The surface this antibody Fv covers is a patch of β-strands and adjoining loops, where hydrophobic side chains lie among charged ones. It belongs to the UPF0248 protein ENV36_06610 from a Candidatus Bathyarchaeota archaeon.

Target sequence: MYLLKVKCFDFKMHPLKNILNKLFWGGKEKPEDYKIVYIHRGAPGNLKSLNASCITKIGKSWFSFKDNEEEKIIPFHRVTLIVNLKTGEYLWRKL

Starting Fv: VH: QVQLQQWGAGLLKPSETLSLTCAVYGGSFSGYYWSWIRQPPGKGLEWIGEIKDSGSTNYNPSLKSRVTMSVDTSKNQFSLKVSSVTAADTAVYFCARDLPGGLGPKVWGKGTTVTVSS VL: QSVLTQPPSASGTPGQRVSISCSGSSSNIVLDLVWWYQQLPGTAPKLLIFHANRRPSGVPDRFSGSKSGTSASLAISGLRSEDEADYYCAALGAGFKTIVFGTGTKVTVL

Predicted starting complex, target first:
Amino acid sequence: MYLLKVKCFDFKMHPLKNILNKLFWGGKEKPEDYKIVYIHRGAPGNLKSLNASCITKIGKSWFSFKDNEEEKIIPFHRVTLIVNLKTGEYLWRKL
Amino acid sequence: QVQLQQWGAGLLKPSETLSLTCAVYGGSFSGYYWSWIRQPPGKGLEWIGEIKDSGSTNYNPSLKSRVTMSVDTSKNQFSLKVSSVTAADTAVYFCARDLPGGLGPKVWGKGTTVTVSS
Amino acid sequence: QSVLTQPPSASGTPGQRVSISCSGSSSNIVLDLVWWYQQLPGTAPKLLIFHANRRPSGVPDRFSGSKSGTSASLAISGLRSEDEADYYCAALGAGFKTIVFGTGTKVTVL
Repeated sequence: MYLLKVKCFDFKMHPLKNILNKLFWGGKEKPEDYKIVYIHRGAPGNLKSLNASCITKIGKSWFSFKDNEEEKIIPFHRVTLIVNLKTGEYLWRKL
Repeated sequence: QVQLQQWGAGLLKPSETLSLTCAVYGGSFSGYYWSWIRQPPGKGLEWIGEIKDSGSTNYNPSLKSRVTMSVDTSKNQFSLKVSSVTAADTAVYFCARDLPGGLGPKVWGKGTTVTVSS
Repeated sequence: QSVLTQPPSASGTPGQRVSISCSGSSSNIVLDLVWWYQQLPGTAPKLLIFHANRRPSGVPDRFSGSKSGTSASLAISGLRSEDEADYYCAALGAGFKTIVFGTGTKVTVL
């Protein structure tokens, strides 16, 4: 149930679902041009990155990607930045 | 092609409020973050903060208690105020447009020299 | 408070290669999100390198950036007298909501 002006408990899609869907299916963007930075405990600064072309599936609040033959899942709340590698522009920045 | 023009009072007495304005020409104001950076004489760059066209701000923690930024979207302008100035606030102040989506000044104004007299 | 440390100065003769390091605590260094700015005397800074090693259009290829661990480097090959300037690295600060500039390096051409 979506409501135009009702603010109680509309189902909310995380903005990343739409952003990633547009990146892959919008027809104008190349996923290989984008880096996704996410929280990963144990990495330097607790951050890792992946090239968006590695994404295999986009769920409601997560995406999966292939890392050296292994399928891994990243929940959207761990994503901090999405940046364009050719232009330096930020497609998304966690608030 | 975007250009930034900045102005404001260049000479202040201690305890006064520094107030600077930056106007944006030749580009879109909406969808960008706008920042202020300062440089004391003979010293390095210090990031002061950024403001989005919506009015949302992020400030340097060391300055946050004295800094206020604002936008006037009808005039394509953004402003900086620094309260209770001292000689330590003497610097060249730059306005800038950040990279799209924020994070890092890309297009810079020419700078405004602000001197706080004794 | 996070600090990005650079050598205060570097020098070379025309034609030489000069390198400038940028290092800090782990919280100030993020993967490939390091910028370099050139500030010629009396002017505003100019973006020279983004994403650790990418040059914006119009920046000569004798300017190059690299990263090793939590340290970044700017190299100027074929040093010219017009390269005499202050150079600043920058990186993300706390919560990725702030920007931190390095301490700055004055490059002198001898």

All the complexes are models, and the binding outcomes are predicted from them rather than measured. Numbering runs sequentially along each chain, without an antibody scheme. Binder residues are labelled heavy or light, and unlabelled residues are the target's.

The first design makes the change heavy Leu103→Pro, and the predicted outcome is a large improvement in binding. The leucine, in CDR-H3, rests against target Tyr90 and Arg93. Proline keeps that packing and adds a backbone hydrogen bond to Tyr90, perhaps because its ring holds the loop in a suitable shape. This becomes the running best.

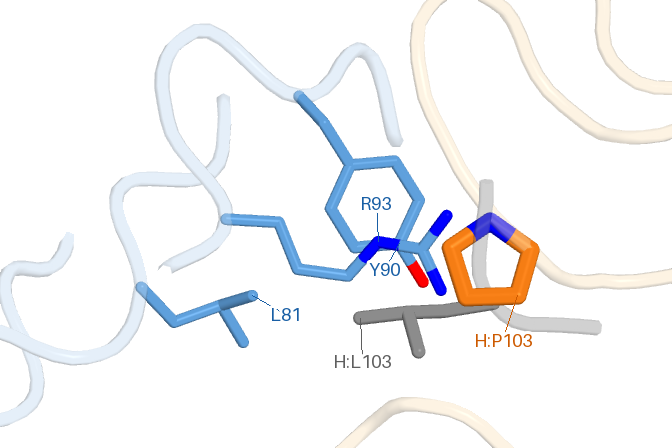
Heavy Leu103→Pro, with the old side chain gray, the new one orange, and target Leu81, Tyr90 and Arg93 blue. Throughout, dashed lines are the polar contacts of just the one model drawn; the text follows the consensus of the predictions, so the two can differ.

If heavy Pro103→Asn goes ahead, the running best is expected to be by far the better binder. The variant has no reliable modelled placement, so its contacts cannot be read. Presumably a flexible, polar asparagine replaces neither proline's rigidity nor its packing against Tyr90 and Arg93. Proline stays.

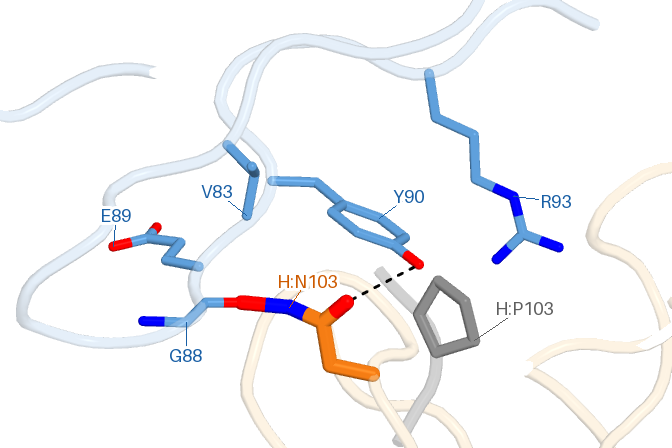
Heavy Pro103→Asn, with target Glu89, Tyr90 and Arg93.

For the heavy Tyr33→Ala design, predicted binding deteriorates. This CDR-H1 tyrosine hydrogen-bonds to Arg93, whereas alanine makes no lasting contact. Heavy Lys52 also ends up near Arg93, so charge repulsion may compound the loss. The tyrosine is kept.

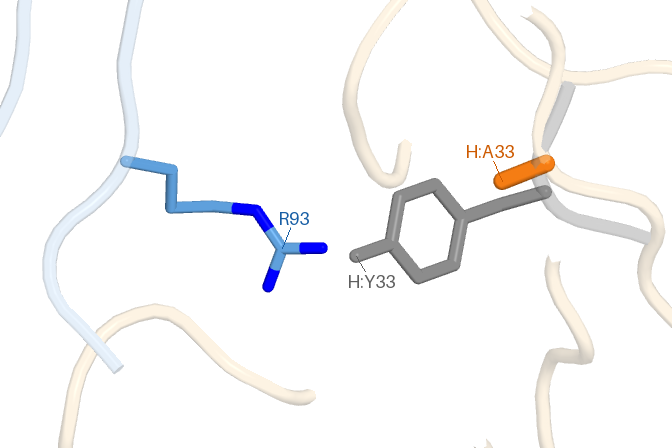
Heavy Tyr33→Ala, with target Arg93.

Computed binding by the light Ser27→Met design resembles that of the running best. The CDR-L1 serine lies against Gly45, and methionine extends the contact to Pro44. Covering more of this target loop seems to buy little, and the change is not carried forward.

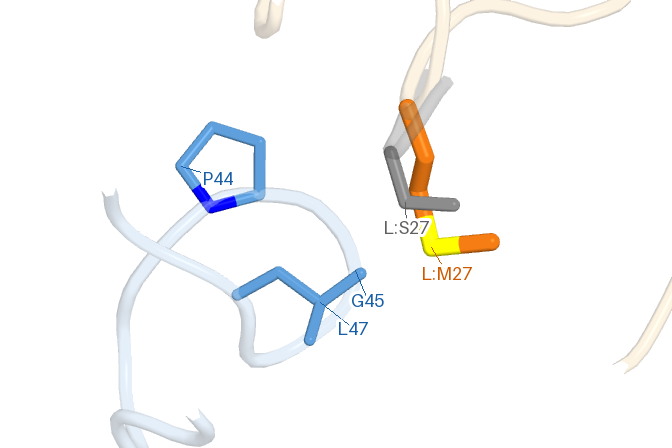
Light Ser27→Met, with target Pro44, Gly45 and Leu47.

The next change is light His51→Leu, and the predicted outcome is an improvement. The histidine, in CDR-L2, contacts Val83 and Gly88; leucine retains these and also reaches Leu85. An aliphatic side chain probably suits this greasy patch better than a polar imidazole does. The design becomes the running best.

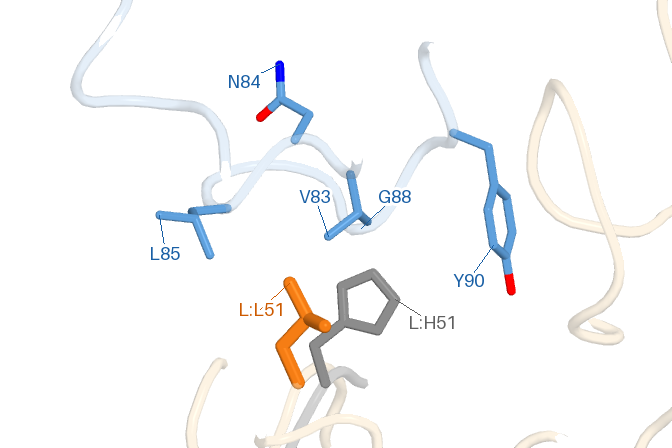
Light His51→Leu, with target Val83, Leu85 and Gly88.

With light Asp32→Leu, the prediction leaves the running best as the better binder. This CDR-L1 position trades a salt bridge with Lys35 for packing against Val37. Although light Leu33 picks up Val83, light Leu31 loses its backbone hydrogen bond to Lys35 and its contacts with Leu47 and Lys48. The new hydrophobic contacts apparently cannot repay those losses, so aspartate stays.

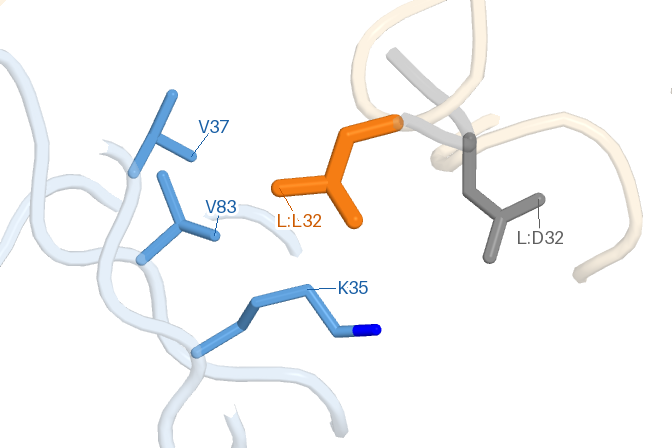
Light Asp32→Leu, with target Lys35, Val37 and Val83.

For heavy Gly101→Lys, modelled binding deteriorates sharply. The CDR-H3 glycine makes a backbone hydrogen bond to Arg93. Lysine lacks that bond and only grazes Tyr90, while heavy Leu99 loses its own packing on that residue. The loop may need glycine's small size or backbone freedom to sit properly, and the change is dropped.

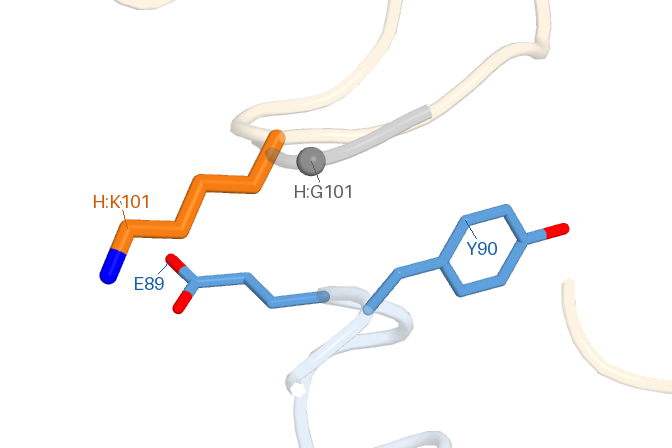
Heavy Gly101→Lys, with target Glu89 and Tyr90.

Predicted binding by the heavy Leu99→Phe design surpasses that of the running best. Where this CDR-H3 leucine meets only Tyr90, phenylalanine spans Gly88 as well, and a flat ring is well suited to lying over a glycine. Elsewhere, heavy Tyr33 switches from hydrogen bonding to packing against Arg93, and light Phe96 gains Lys94. The backbone hydrogen bonds from heavy Gly101 to Arg93 and from light Leu31 to Lys35 disappear, but the broader packing seems to outweigh them. This is the new running best.

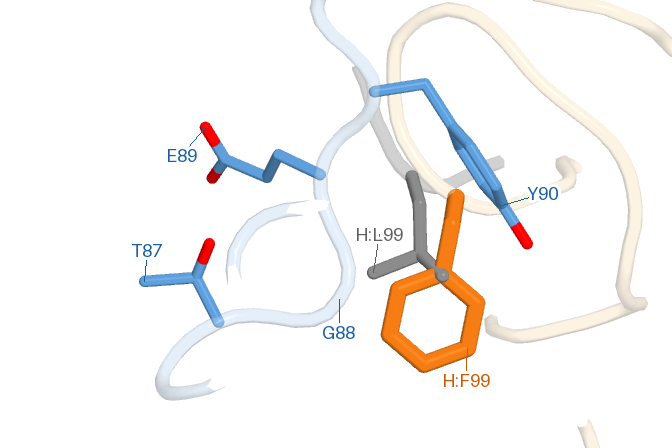
Heavy Leu99→Phe, with target Thr87, Gly88, Glu89 and Tyr90.

Another design changes light Asp32→Gly, and the computed outcome is a decline. In the running best the aspartate only brushes Lys35 and Ser49, and glycine holds no stable contact. Gains and losses elsewhere are mixed, so the contacts do not readily explain the result. Glycine may loosen CDR-L1, or a negative charge near Lys35 may still help. Aspartate is retained.

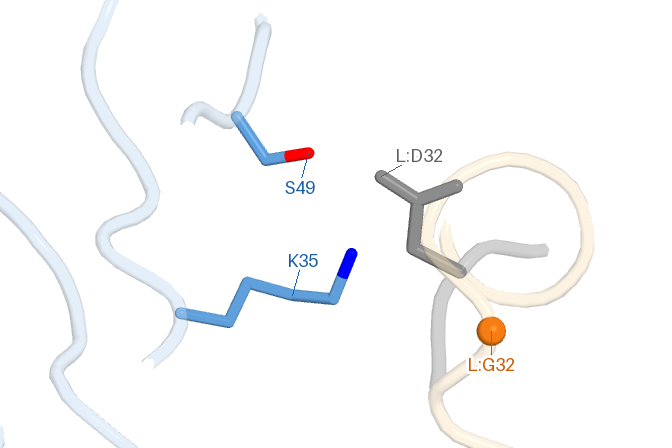
Light Asp32→Gly, with target Lys35 and Ser49.

If heavy Pro103→Ala is made, the running best is predicted to remain the better binder. Alanine preserves the backbone hydrogen bond to Tyr90 but gives up the packing against Tyr90 and Arg93, and some new light-chain contacts do not compensate. Leucine offers the packing and alanine the bond; proline, which stays, probably does best by supplying both.

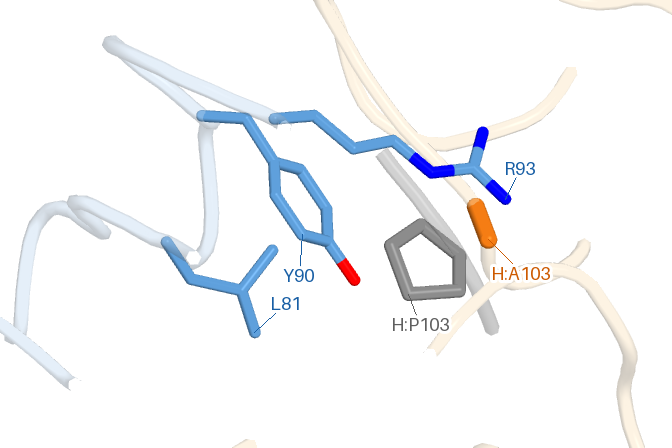
Heavy Pro103→Ala, with target Leu81, Tyr90 and Arg93.

For the heavy Glu50→Asp design, binding is expected to deteriorate greatly. The CDR-H2 glutamate forms a salt bridge with Arg93. Aspartate has the same charge but is a methylene shorter, and it makes no persistent contact; heavy Phe99 also loses Tyr90. Reach appears to matter along with charge, and glutamate is kept.

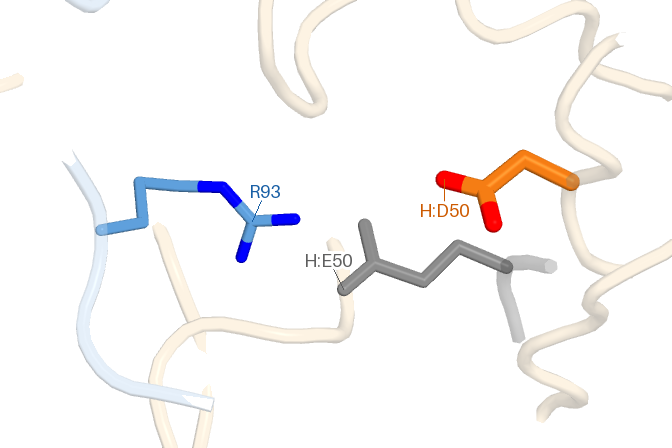
Heavy Glu50→Asp, with target Arg93.

Modelled binding by the light Leu33→Tyr design trails that of the running best. The CDR-L1 leucine skims Leu81, Val83 and Tyr90, while tyrosine presses against all of them and Val37, and light Phe96 loses Lys94. The fuller packing does not account for a decline, though crowding or a buried hydroxyl might. Leucine stays.

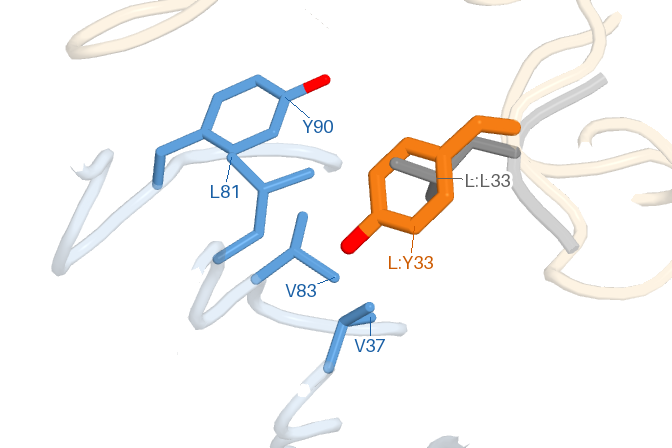
Light Leu33→Tyr, with target Val37, Leu81, Val83 and Tyr90.

A change is made in the framework, light Phe50→Asp, and the predicted outcome is a decline. Phenylalanine lies across Thr87 and Gly88, whereas aspartate scarcely reaches Gly88. Light Arg54 gains hydrogen bonds to the backbone of Lys86 and Thr87 and packs against the latter, but this seems a poor substitute for the ring. The phenylalanine remains.

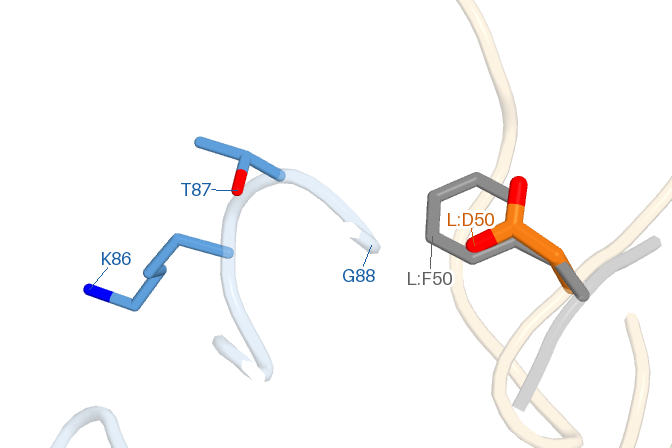
Light Phe50→Asp, with target Lys86, Thr87 and Gly88.

Should heavy Glu50→Trp go ahead, the running best is computed to be much the better binder. The salt bridge to Arg93 vanishes, and tryptophan, for all its size, finds no steady partner on the target. Together with the aspartate result, this suggests that the site needs both the length and the charge of glutamate, which is again kept.

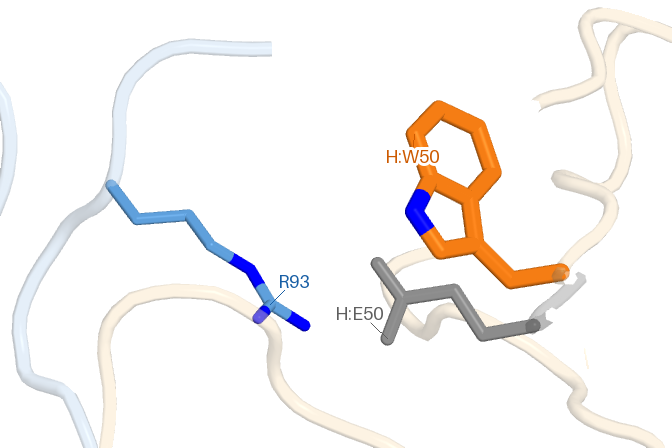
Heavy Glu50→Trp, with target Arg93.

For heavy Pro100→Met, predicted binding falls steeply. This CDR-H3 proline sits against Glu89 and makes a main-chain hydrogen bond with the backbone of Tyr90. Methionine has only glancing contact with Tyr90 and Arg93, and the Fv shifts on the target. New contacts form elsewhere, but heavy Phe99 loses Gly88 and heavy Pro103 loses Arg93. The proline probably positions its neighbours, and it stays.

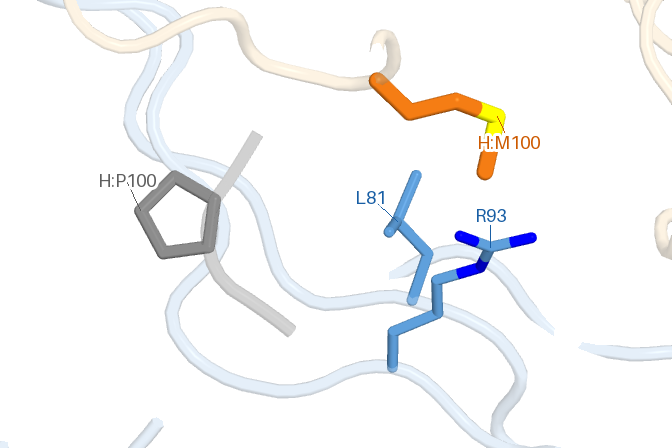
Heavy Pro100→Met, with the old binder laid onto the new pose and target Leu81 and Arg93 drawn.

Expected binding by the light Phe96→Gly design roughly matches that of the running best. The CDR-L3 phenylalanine leans on Thr80 and Lys94, while glycine hardly meets Leu47 and Arg93. Light Leu33 settles against Leu81 and Val83, and light Leu51 exchanges Val83 for Gly88. The ring may contribute little, or the repacking may offset its loss. The change is not adopted.

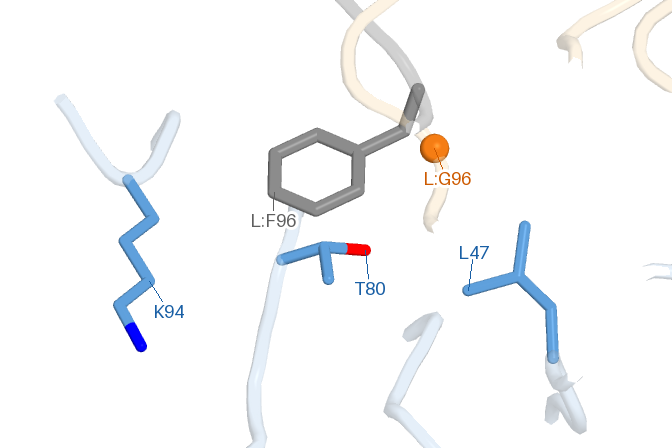
Light Phe96→Gly, with target Leu47, Thr80 and Lys94.

The best design overall carries heavy Leu103→Pro, light His51→Leu and heavy Leu99→Phe. Its interface is modelled with confidence, and it is predicted to bind far better than the starting Fv.

Final Fv: VH: QVQLQQWGAGLLKPSETLSLTCAVYGGSFSGYYWSWIRQPPGKGLEWIGEIKDSGSTNYNPSLKSRVTMSVDTSKNQFSLKVSSVTAADTAVYFCARDFPGGPGPKVWGKGTTVTVSS VL: QSVLTQPPSASGTPGQRVSISCSGSSSNIVLDLVWWYQQLPGTAPKLLIFLANRRPSGVPDRFSGSKSGTSASLAISGLRSEDEADYYCAALGAGFKTIVFGTGTKVTVL

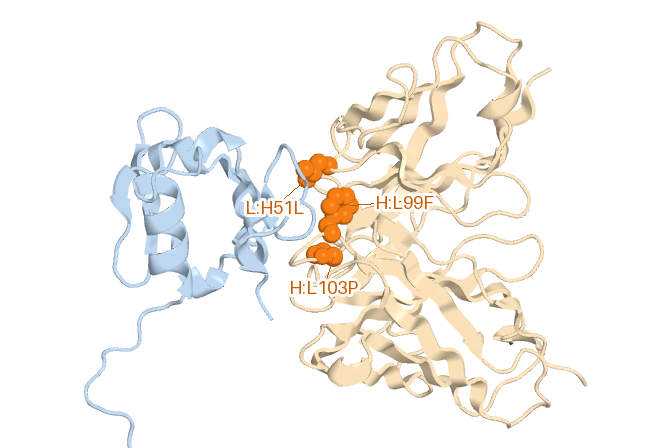
The whole final complex, with the target pale blue, the binder pale orange, and side chains that differ from the start as orange spheres.

Against this target, the predictions favor a binder built around Tyr90 and Arg93. Arg93 calls for the long acidic side chain of heavy Glu50, supported by heavy Tyr33. The stretch from Gly88 to Tyr90 is best met by a CDR-H3 with aromatic heavy Phe99, followed by heavy Pro100, heavy Gly101 and heavy Pro103, which probably shape the loop for backbone hydrogen bonding. The neighbouring surface of Val83, Leu85, Thr87 and Gly88 favors nonpolar partners, light Leu51 and light Phe50. In CDR-L1, acidic light Asp32 and moderately sized light Leu33 are preferred, while light Ser27 and light Phe96 tolerate the replacements tried. The predictions argue against shortening or removing the acid facing Arg93, replacing those CDR-H3 prolines or that glycine, putting an acid against Thr87 and Gly88, or adding bulk at light Leu33 merely to gain contact.